Student: How does a nanobody grip a mostly helical surface where greasy side chains lie among lysines and glutamates? It has to cover the nonpolar parts without stranding polar groups. The target is an archaeal transcriptional regulator of the PadR-like family.

Target: MEEKLTKENLWLYILSILKERPAYPYEIGKLIEERFGWKPARVTAYMVMRSLRAKGYVRISVRRGEDTGKMRNYYEITESGIKLLEKGLQFLEKTLESLKGEHK

Starting nanobody: QVQLQESGGGLVQPGGSLRLSCAASGSSVSNYIMGWYRQDPGKGRELVALIKKDGSTGYAGSVKGRFTISRDNAKNTVYLEMSSLKPEDTAVYYCNAVDFGAFSLFQQFWGQGTQVTVSS

Predicted structure:
């Protein structure tokens, strides 16, 4: 239950991954786990990604894989996605400073 | 769109008290993270206090024990009770509303500010 609350903002983790490099859909959960130490539920990751795409923060690119020759979809962050991530991270930084203080 | 209007600022002597109010209009802020920030001339805005929708709060170390944030969702209003005021609390105080969620992503609104001056 507490893990669910800390993971409510999956879009931050997805955009952070995609800011570093484009990624295939099947990689997102693994990349989050490797960097942040937990893995999102697949349904949740899919639904968040769909929202990010619909709002223009992530786009799909299709490229031919050099080793397979197959066309593959992968995700890329957009300029507006980078700006959204930056604003969200700024808010979290200030909030974390406050939350490390005492709560009532 | 959410519009925020602060009130309750003014001039007060050291050791005094003030209550700031932030009235929200346009839509309900009951699901938002509400906060008070302050800004000295020539500096960025500093978080003073925040309150989440579940009622949990956080405070800057410099104001703990002196300031209390609260919300009244029926009035769509957020308050900052300030006591034991010090000259270093002098600043413009801004109300802030943040919608931060899994699908709403990040949206932020600011009030126009209210001046608090603590001086003898």
């Amino acid at each position: 239950m507490e893990e669910k609350l800390t993971k409510e903002n999956l879009w931050l983790y997805i955009l952070s991954i995609l800011k570093e490099r484009p990624a295939y859909p099947y990689e997102i959960g693994k990349l989050i786990e490797e960097r942040f130490g937990w893995k999102p539920a697949r349904v949740t990751a899919y639904m968040v990604m769909r929202s990010l795409r619909a709002k223009g923060y992530v786009r799909i690119s299709v490229r031919r894989g050099e080793d397979t020759g197959k066309m593959r979809n992968y995700y890329e962050i957009t300029e507006s996605g980078i700006k959204l991530l930056e604003k969200g991270l700024q808010f979290l930084e200030k909030t974390l400073e406050s939350l490390k203080g005492e709560h009532k | 769109q959410v519009q925020l209007q602060e009130s309750g600022g003014g001039l007060v002597q050291p050791g005094g008290s003030l209550r700031l109010s932030c009235a929200a209009s346009g839509s309900s802020v009951s699901n938002y993270i509400m906060g008070w920030y302050r800004q000295d001339p020539g500096k960025g805005r500093e978080l003073v206090a925040l309150i989440k929708k579940d009622g949990s709060t956080g405070y800057a170390g410099s104001v703990k024990g002196r300031f209390t944030i609260s919300r009244d969702n029926a009035k769509n209003t957020v308050y900052l009770e300030m006591s034991s005021l010090k000259p270093e609390d002098t600043a413009v105080y801004y109300c802030n509303a943040v919608d931060f969620g899994a699908f709403s992503l990040f949206q932020q609104f600011w009030g126009q500010g209210t001046q608090v001056t603590v001086s003898s």

Tutor: Here the binder's CDR3 lies against the target's Trp11 and Phe91, with CDR2 near the target's Thr95. Numbering is sequential along each chain, without an antibody scheme. All structures and outcomes are computed predictions, and no experiment confirms them.

Student: Call the best design so far the parent. What does the replacement T57H do? The binder's Thr57, in CDR2, has no steady contact.

Tutor: This candidate is predicted to bind about as tightly as the parent, which stays. The histidine meets the target's His103, and the binder's Ala102 gains a backbone hydrogen bond to the target's Asn9, but neither brings a net benefit.

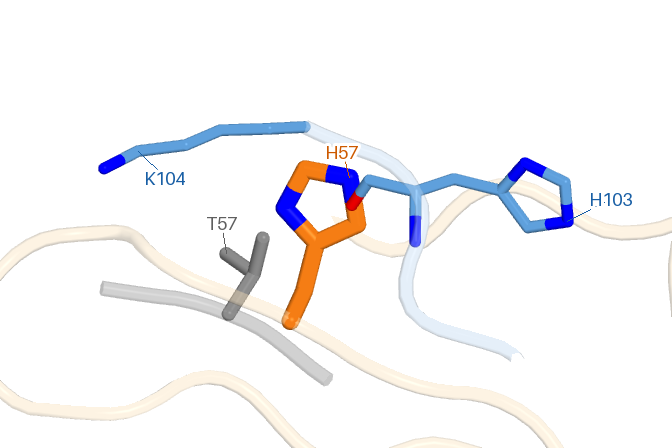
T57H beside the target's His103 and Lys104, with the old side chain gray, the new one orange and the target's residues blue. In every panel, a dashed line is a polar contact in that particular model; some don't hold up in repeat predictions, and the text doesn't count them.

Student: What about F103L in CDR3? The binder's Phe103 rests against the target's Met47 and Val48, and its backbone hydrogen-bonds to the target's Lys55.

Tutor: Predicted binding is essentially unchanged, so phenylalanine stays. Leucine preserves those contacts and adds a backbone hydrogen bond to the target's Ser51. This patch seems content with a nonpolar side chain, with or without a ring.

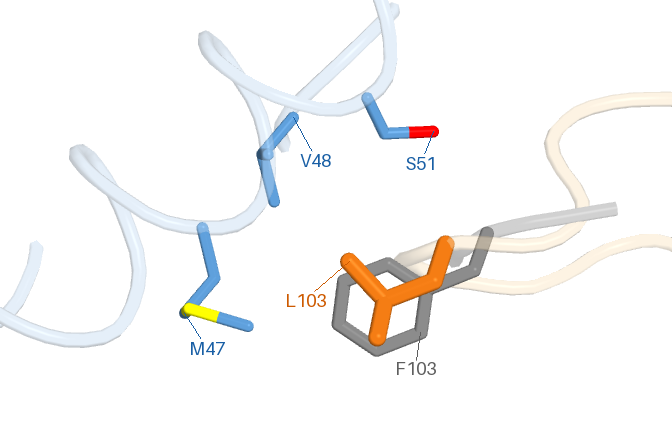
F103L with the target's Met47, Val48 and Ser51.

Student: And L105I? The binder's Leu105, also in CDR3, sits among the target's Trp11, Leu52, Tyr57 and Leu84.

Tutor: That candidate is predicted to bind far more weakly and is dropped. It has no reliable placement on the target. Isoleucine is as large as leucine but branches next to the backbone, which may suit neither the pocket nor the loop.

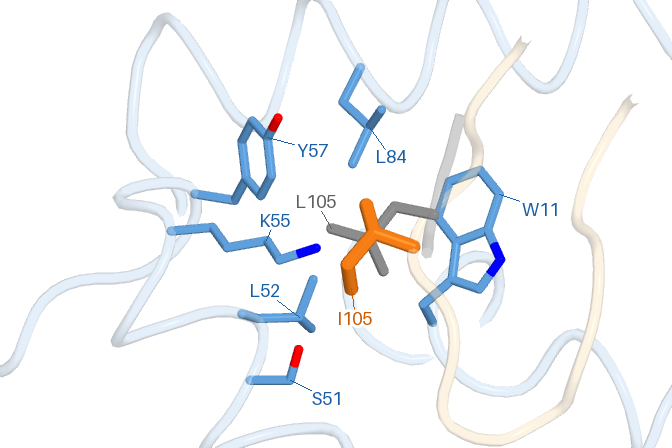
L105I with the target's Trp11, Ser51, Leu52, Lys55, Tyr57 and Leu84.

Student: In CDR2, the binder's Tyr59 only grazes the target's Ser98. How does Y59R fare?

Tutor: Predicted binding holds level, and the parent stands. Arg59 makes a hydrogen bond involving backbone with the target's Glu102, but this link near the target's tail appears to add little.

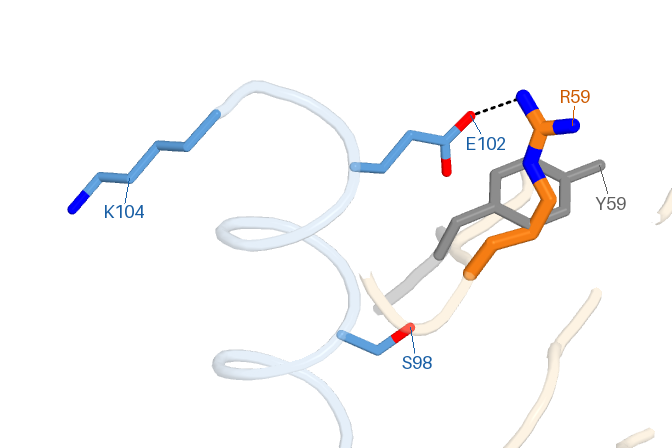
Y59R with the target's Ser98, Glu102 and Lys104.

Student: The binder's Phe100, in CDR3, contacts the target's Asn9, Trp11, Leu12, Phe91 and Leu92. What happens with F100V?

Tutor: With valine the design is predicted to bind much more weakly, so it is discarded. No dependable pose emerges. Valine probably cannot fill the space that the ring occupies between the target's helices.

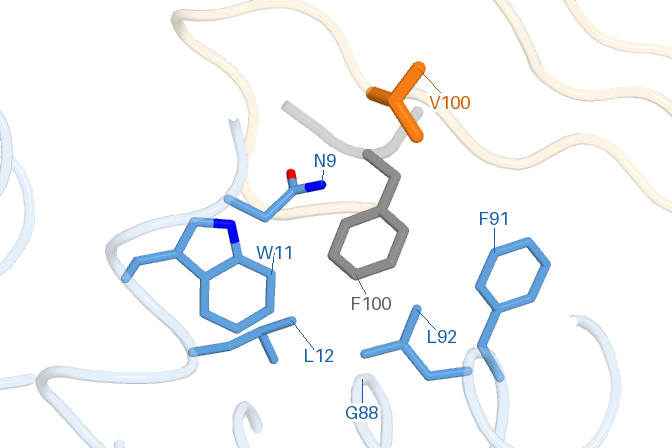
F100V laid onto the parent's pose, with the target's Asn9, Trp11, Leu12, Gly88, Phe91 and Leu92.

Student: What does K52M do? The binder's Lys52, in CDR2, has no consistent partner on the target.

Tutor: This candidate is predicted to bind more tightly and becomes the parent. Met52 settles against the target's Leu5, Thr95 and Leu99. Elsewhere, the binder's Ala102 gains a backbone hydrogen bond to the target's Asn9, while the binder's Phe100 loses the target's Leu92. Methionine offers reach and flexibility without lysine's charge, which likely suits this leucine-lined patch.

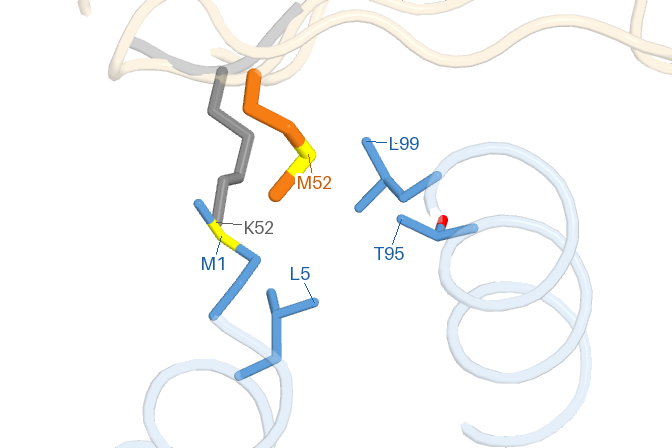
K52M with the target's Met1, Leu5, Thr95 and Leu99.

Student: With Met52 carried forward, how about S104P? The binder's Ser104, in CDR3, just brushes the target's Lys55.

Tutor: Proline is rejected, because the candidate is predicted to bind far more weakly. Its position on the target is uncertain. So light a contact hardly explains the loss. Proline restricts the backbone and removes an amide hydrogen, perhaps distorting the loop that presents the binder's Phe103 and Leu105.

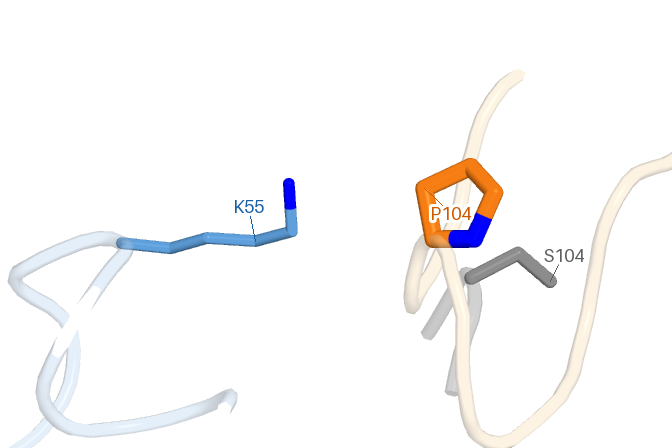
S104P beside the target's Lys55.

Student: And G58N in CDR2, where the binder's Gly58 lightly touches the target's Ser98 and Leu99?

Tutor: It is predicted to bind more weakly, so glycine remains. Asn58 lies against the target's Leu99, and the binder's Phe100 regains the target's Leu92, but the binder's Met52 loses the target's Thr95 and Leu99. The added polar side chain may displace a more suitable nonpolar neighbor.

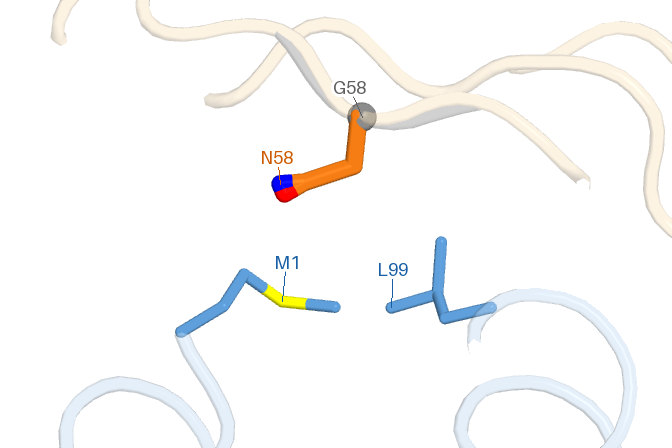
G58N with the target's Met1 and Leu99, the old binder laid onto the new pose.

Student: The backbone of the binder's Gly101, in CDR3, hydrogen-bonds to the target's Asn9 and Trp11. What comes of G101S?

Tutor: The serine version is predicted to bind more weakly and is set aside. It keeps the bond to the target's Trp11 and loses the one to Asn9. Even a small side chain may crowd this spot or disfavor a backbone shape that glycine adopts easily.

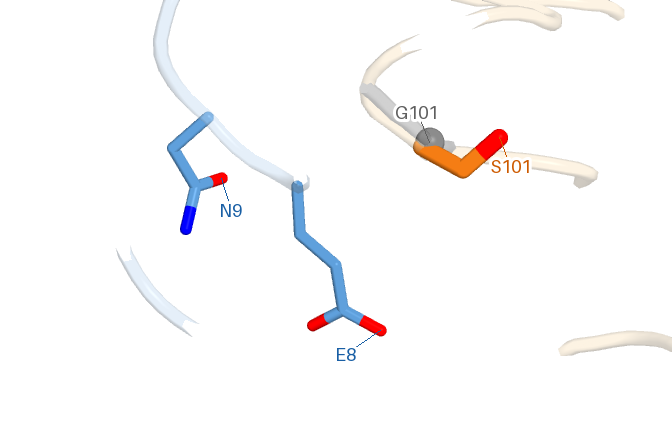
G101S with the target's Glu8 and Asn9.

Student: What about F106V? The binder's Phe106, in CDR3, covers the target's Trp11, Leu84, Lys87, Gly88 and Phe91.

Tutor: Predicted binding is much weaker, and the parent is kept. The complex has no trustworthy arrangement. A glycine in a helix leaves a shallow hollow that a flat ring can cover, and valine is probably too short to do that at the target's Gly88.

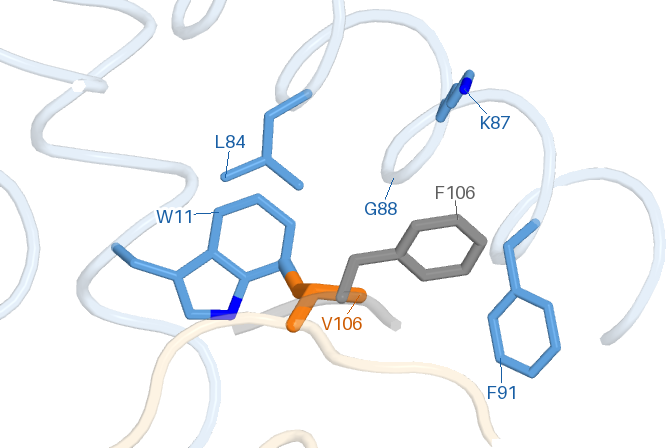
F106V with the target's Trp11, Leu84, Lys87, Gly88 and Phe91.

Student: How does F103R compare? The binder's Phe103 still has the target's Met47 and Val48, plus its backbone bond to Lys55.

Tutor: This one is predicted to bind more weakly and is not adopted. Arginine retains the backbone bond but gives up both nonpolar contacts. The binder's Met52 trades the target's Thr95 for Met1, and the binder's Asp54 forms a salt bridge with the target's Lys4. Since leucine is tolerated, the likely trouble is putting a charge where nonpolar cover is needed.

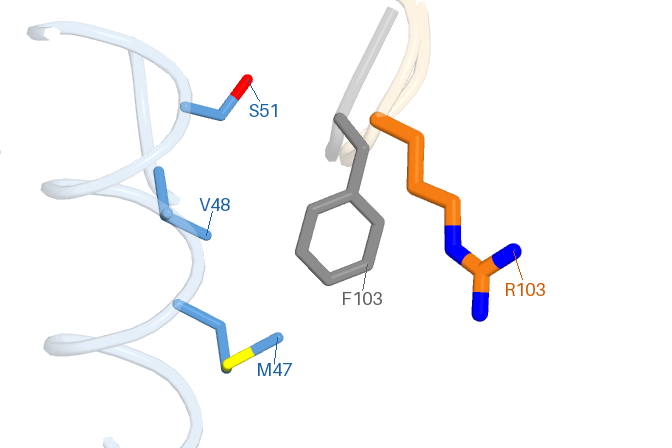
F103R with the target's Met47, Val48 and Ser51.

Student: The binder's Ala102, in CDR3, has a backbone hydrogen bond to the target's Asn9. What does A102P do?

Tutor: The candidate is predicted to bind more tightly, making it the new parent. Pro102 lacks that bond and only skims the target's Glu8, Asn9, Trp11 and Val48, so contacts do not explain the gain. Proline may hold the loop in a shape that already fits, whereas at binder position 104 it may impose one that does not.

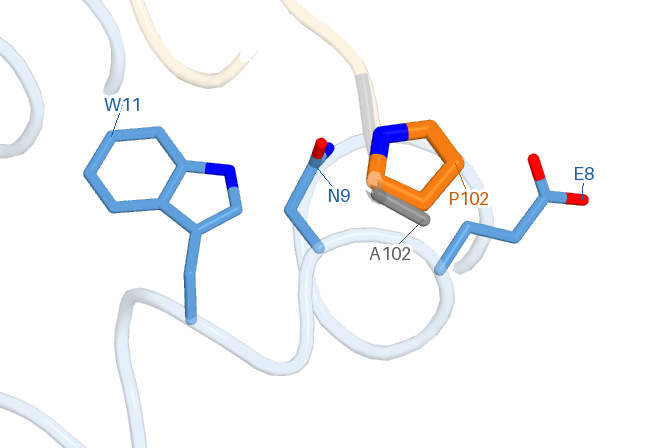
A102P with the target's Glu8, Asn9 and Trp11.

Student: The parent now carries Met52 and Pro102. What of L50F in CDR2, where the binder's Leu50 leans on the target's Thr95?

Tutor: It is predicted to bind far more weakly, and leucine is retained. No convincing docked structure results. The ring may be too bulky for the gap between the nanobody's body and the target's helix.

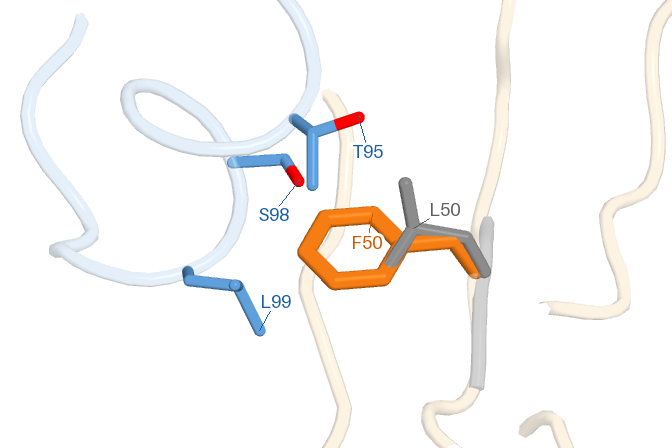
L50F laid onto the parent's pose, with the target's Thr95, Ser98 and Leu99.

Student: And L105V, with the binder's Leu105 still among the target's Trp11, Leu52, Tyr57 and Leu84?

Tutor: Valine gives a candidate that is predicted to bind more weakly, so it is passed over. It touches the target's Trp11 and Leu84, with a backbone hydrogen bond to Trp11, but misses Leu52 and Tyr57. The binder's Ile33, Leu50 and Met52 lose contacts, while its framework Leu47 gains the target's Thr95, Ser98 and Leu99. Short reach and a branch beside the backbone are plausible causes, though the contacts don't show why isoleucine fares worse.

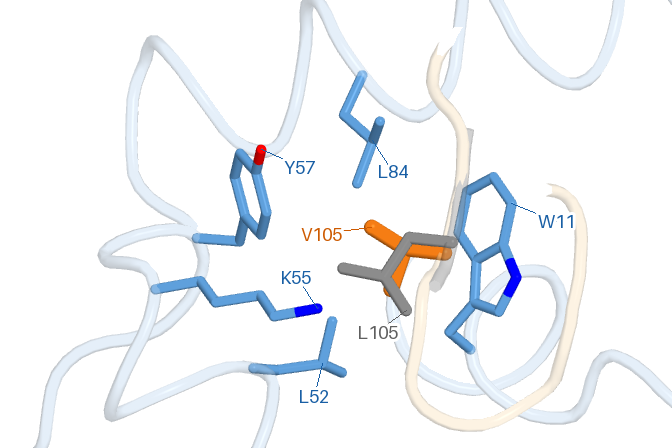
L105V with the target's Trp11, Leu52, Lys55, Tyr57 and Leu84.

Student: In this parent, the binder's Phe100 touches the target's Leu5, Asn9, Trp11, Gly88 and Phe91. How does F100M turn out?

Tutor: It is predicted to bind much more weakly, and phenylalanine keeps its place. The pose cannot be assigned with confidence. Methionine is longer than valine and also falls far short, which suggests that this pocket needs a broad, rigid aromatic face.

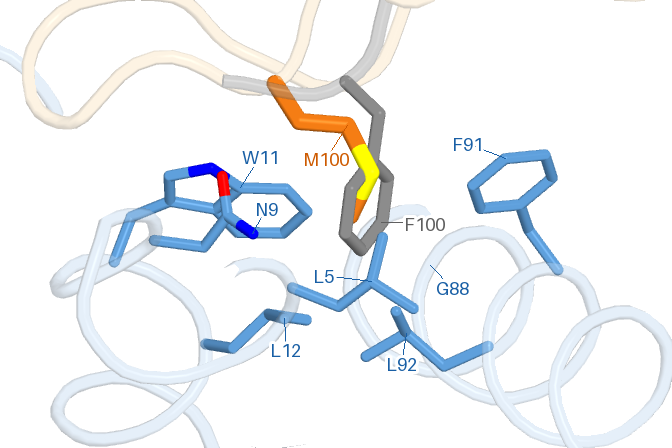
F100M with the target's Leu5, Asn9, Trp11, Leu12, Gly88, Phe91 and Leu92.

Student: What about L105F, replacing the binder's leucine that meets the target's Trp11, Leu52, Tyr57 and Leu84?

Tutor: This candidate is predicted to bind more tightly and takes over as parent. Phe105 keeps all those partners and also reaches the target's Ser51 and Lys55. The ring probably fills the pocket more completely and, like leucine, it avoids the early branch of valine and isoleucine.

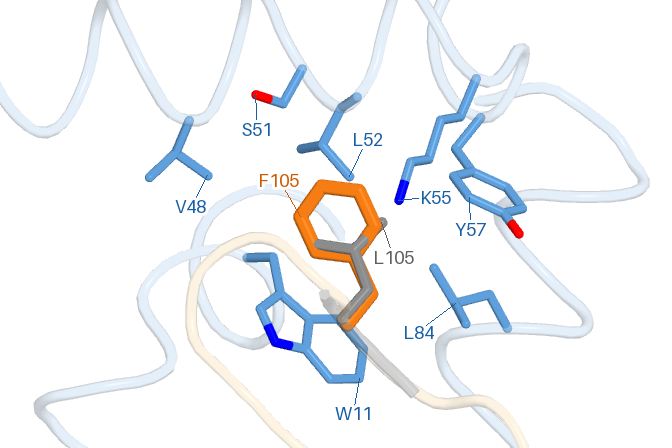
L105F with the target's Trp11, Val48, Ser51, Leu52, Lys55, Tyr57 and Leu84.

Student: With Phe105 added, what does G101M do? The binder's Gly101 still makes backbone hydrogen bonds to the target's Asn9 and Trp11.

Tutor: The design is predicted to bind far more weakly, so glycine stays. Both bonds survive, and the binder's Met52 loses the target's Leu99, which seems too little to explain such a drop. Taken with serine, it suggests that a side chain here strains or crowds the loop.

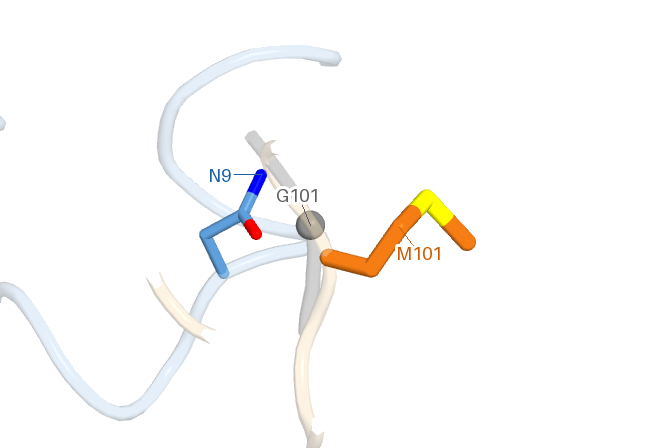
G101M beside the target's Asn9.

Student: The binder's Thr57 now has a glancing contact with the target's Leu99. How does T57F do?

Tutor: No real change in binding is predicted, and the parent stands. Phe57 lies against the target's Lys104, and the binder's Lys64 picks up the target's Gly101. As with histidine, the ring reaches the end of the target chain, which may be too mobile to offer much grip.

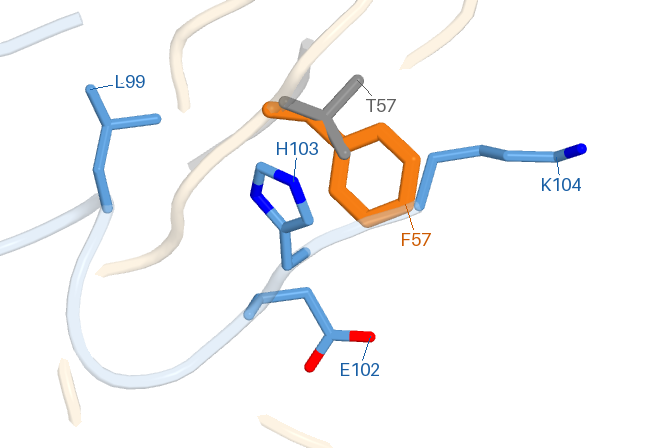
T57F with the target's Leu99, Glu102, His103 and Lys104.

Student: And Y59N? The binder's Tyr59 now shares a backbone-to-backbone hydrogen bond with the target's Ser98.

Tutor: It is predicted to bind about as tightly, so tyrosine remains. Asparagine keeps the same bond, which needs no particular side chain. That fits the neutral result with arginine.

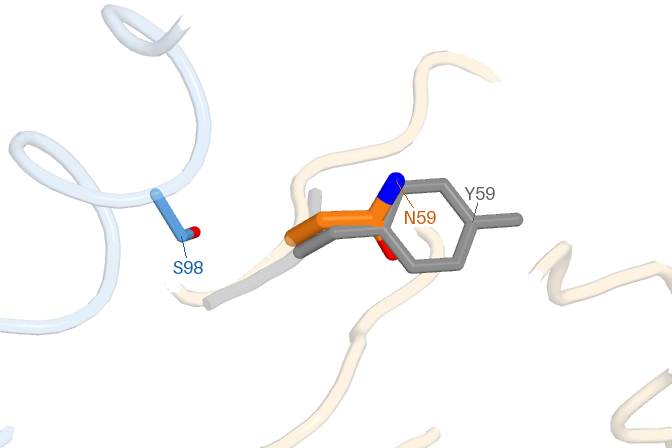
Y59N beside the target's Ser98.

Student: Which design is best overall?

Tutor: The one carrying K52M, A102P and L105F. It is predicted to bind much more tightly than the starting nanobody, with a confidently modelled interface.

Final nanobody: QVQLQESGGGLVQPGGSLRLSCAASGSSVSNYIMGWYRQDPGKGRELVALIMKDGSTGYAGSVKGRFTISRDNAKNTVYLEMSSLKPEDTAVYYCNAVDFGPFSFFQQFWGQGTQVTVSS

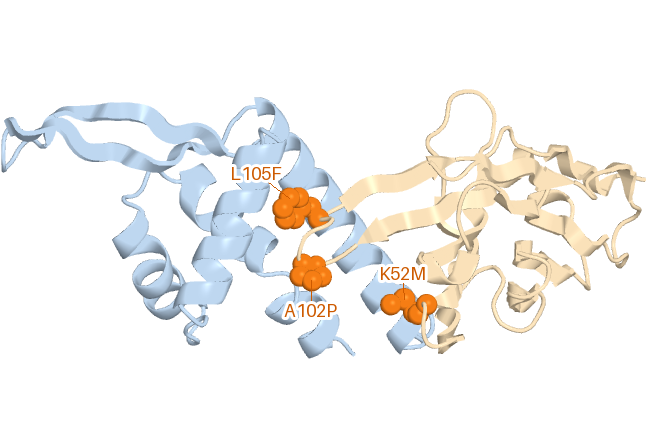
The whole final complex, with the target pale blue, the binder pale orange and the side chains that differ from the start as orange spheres.

Student: So what does this target want from a binder?

Tutor: The predictions favor aromatic rings around the target's Trp11, supplied by phenylalanines at binder positions 100, 105 and 106. Binder position 103 needs nonpolar cover for the target's Met47 and Val48, from phenylalanine or leucine. The loop does best with glycine at 101, whose backbone bonds to the target's Asn9 and Trp11, and proline at 102. In CDR2, they favor methionine at 52 against the target's Leu5, Thr95 and Leu99, leucine at 50 and glycine at 58, while 57 and 59 tolerate varied side chains.

On the binder, they argue against valine or methionine at 100, valine at 106, early branching at 105, a side chain at 101, arginine at 103, proline at 104 and extra bulk at 50 or 58. Reaching for the target's tail brings no predicted benefit.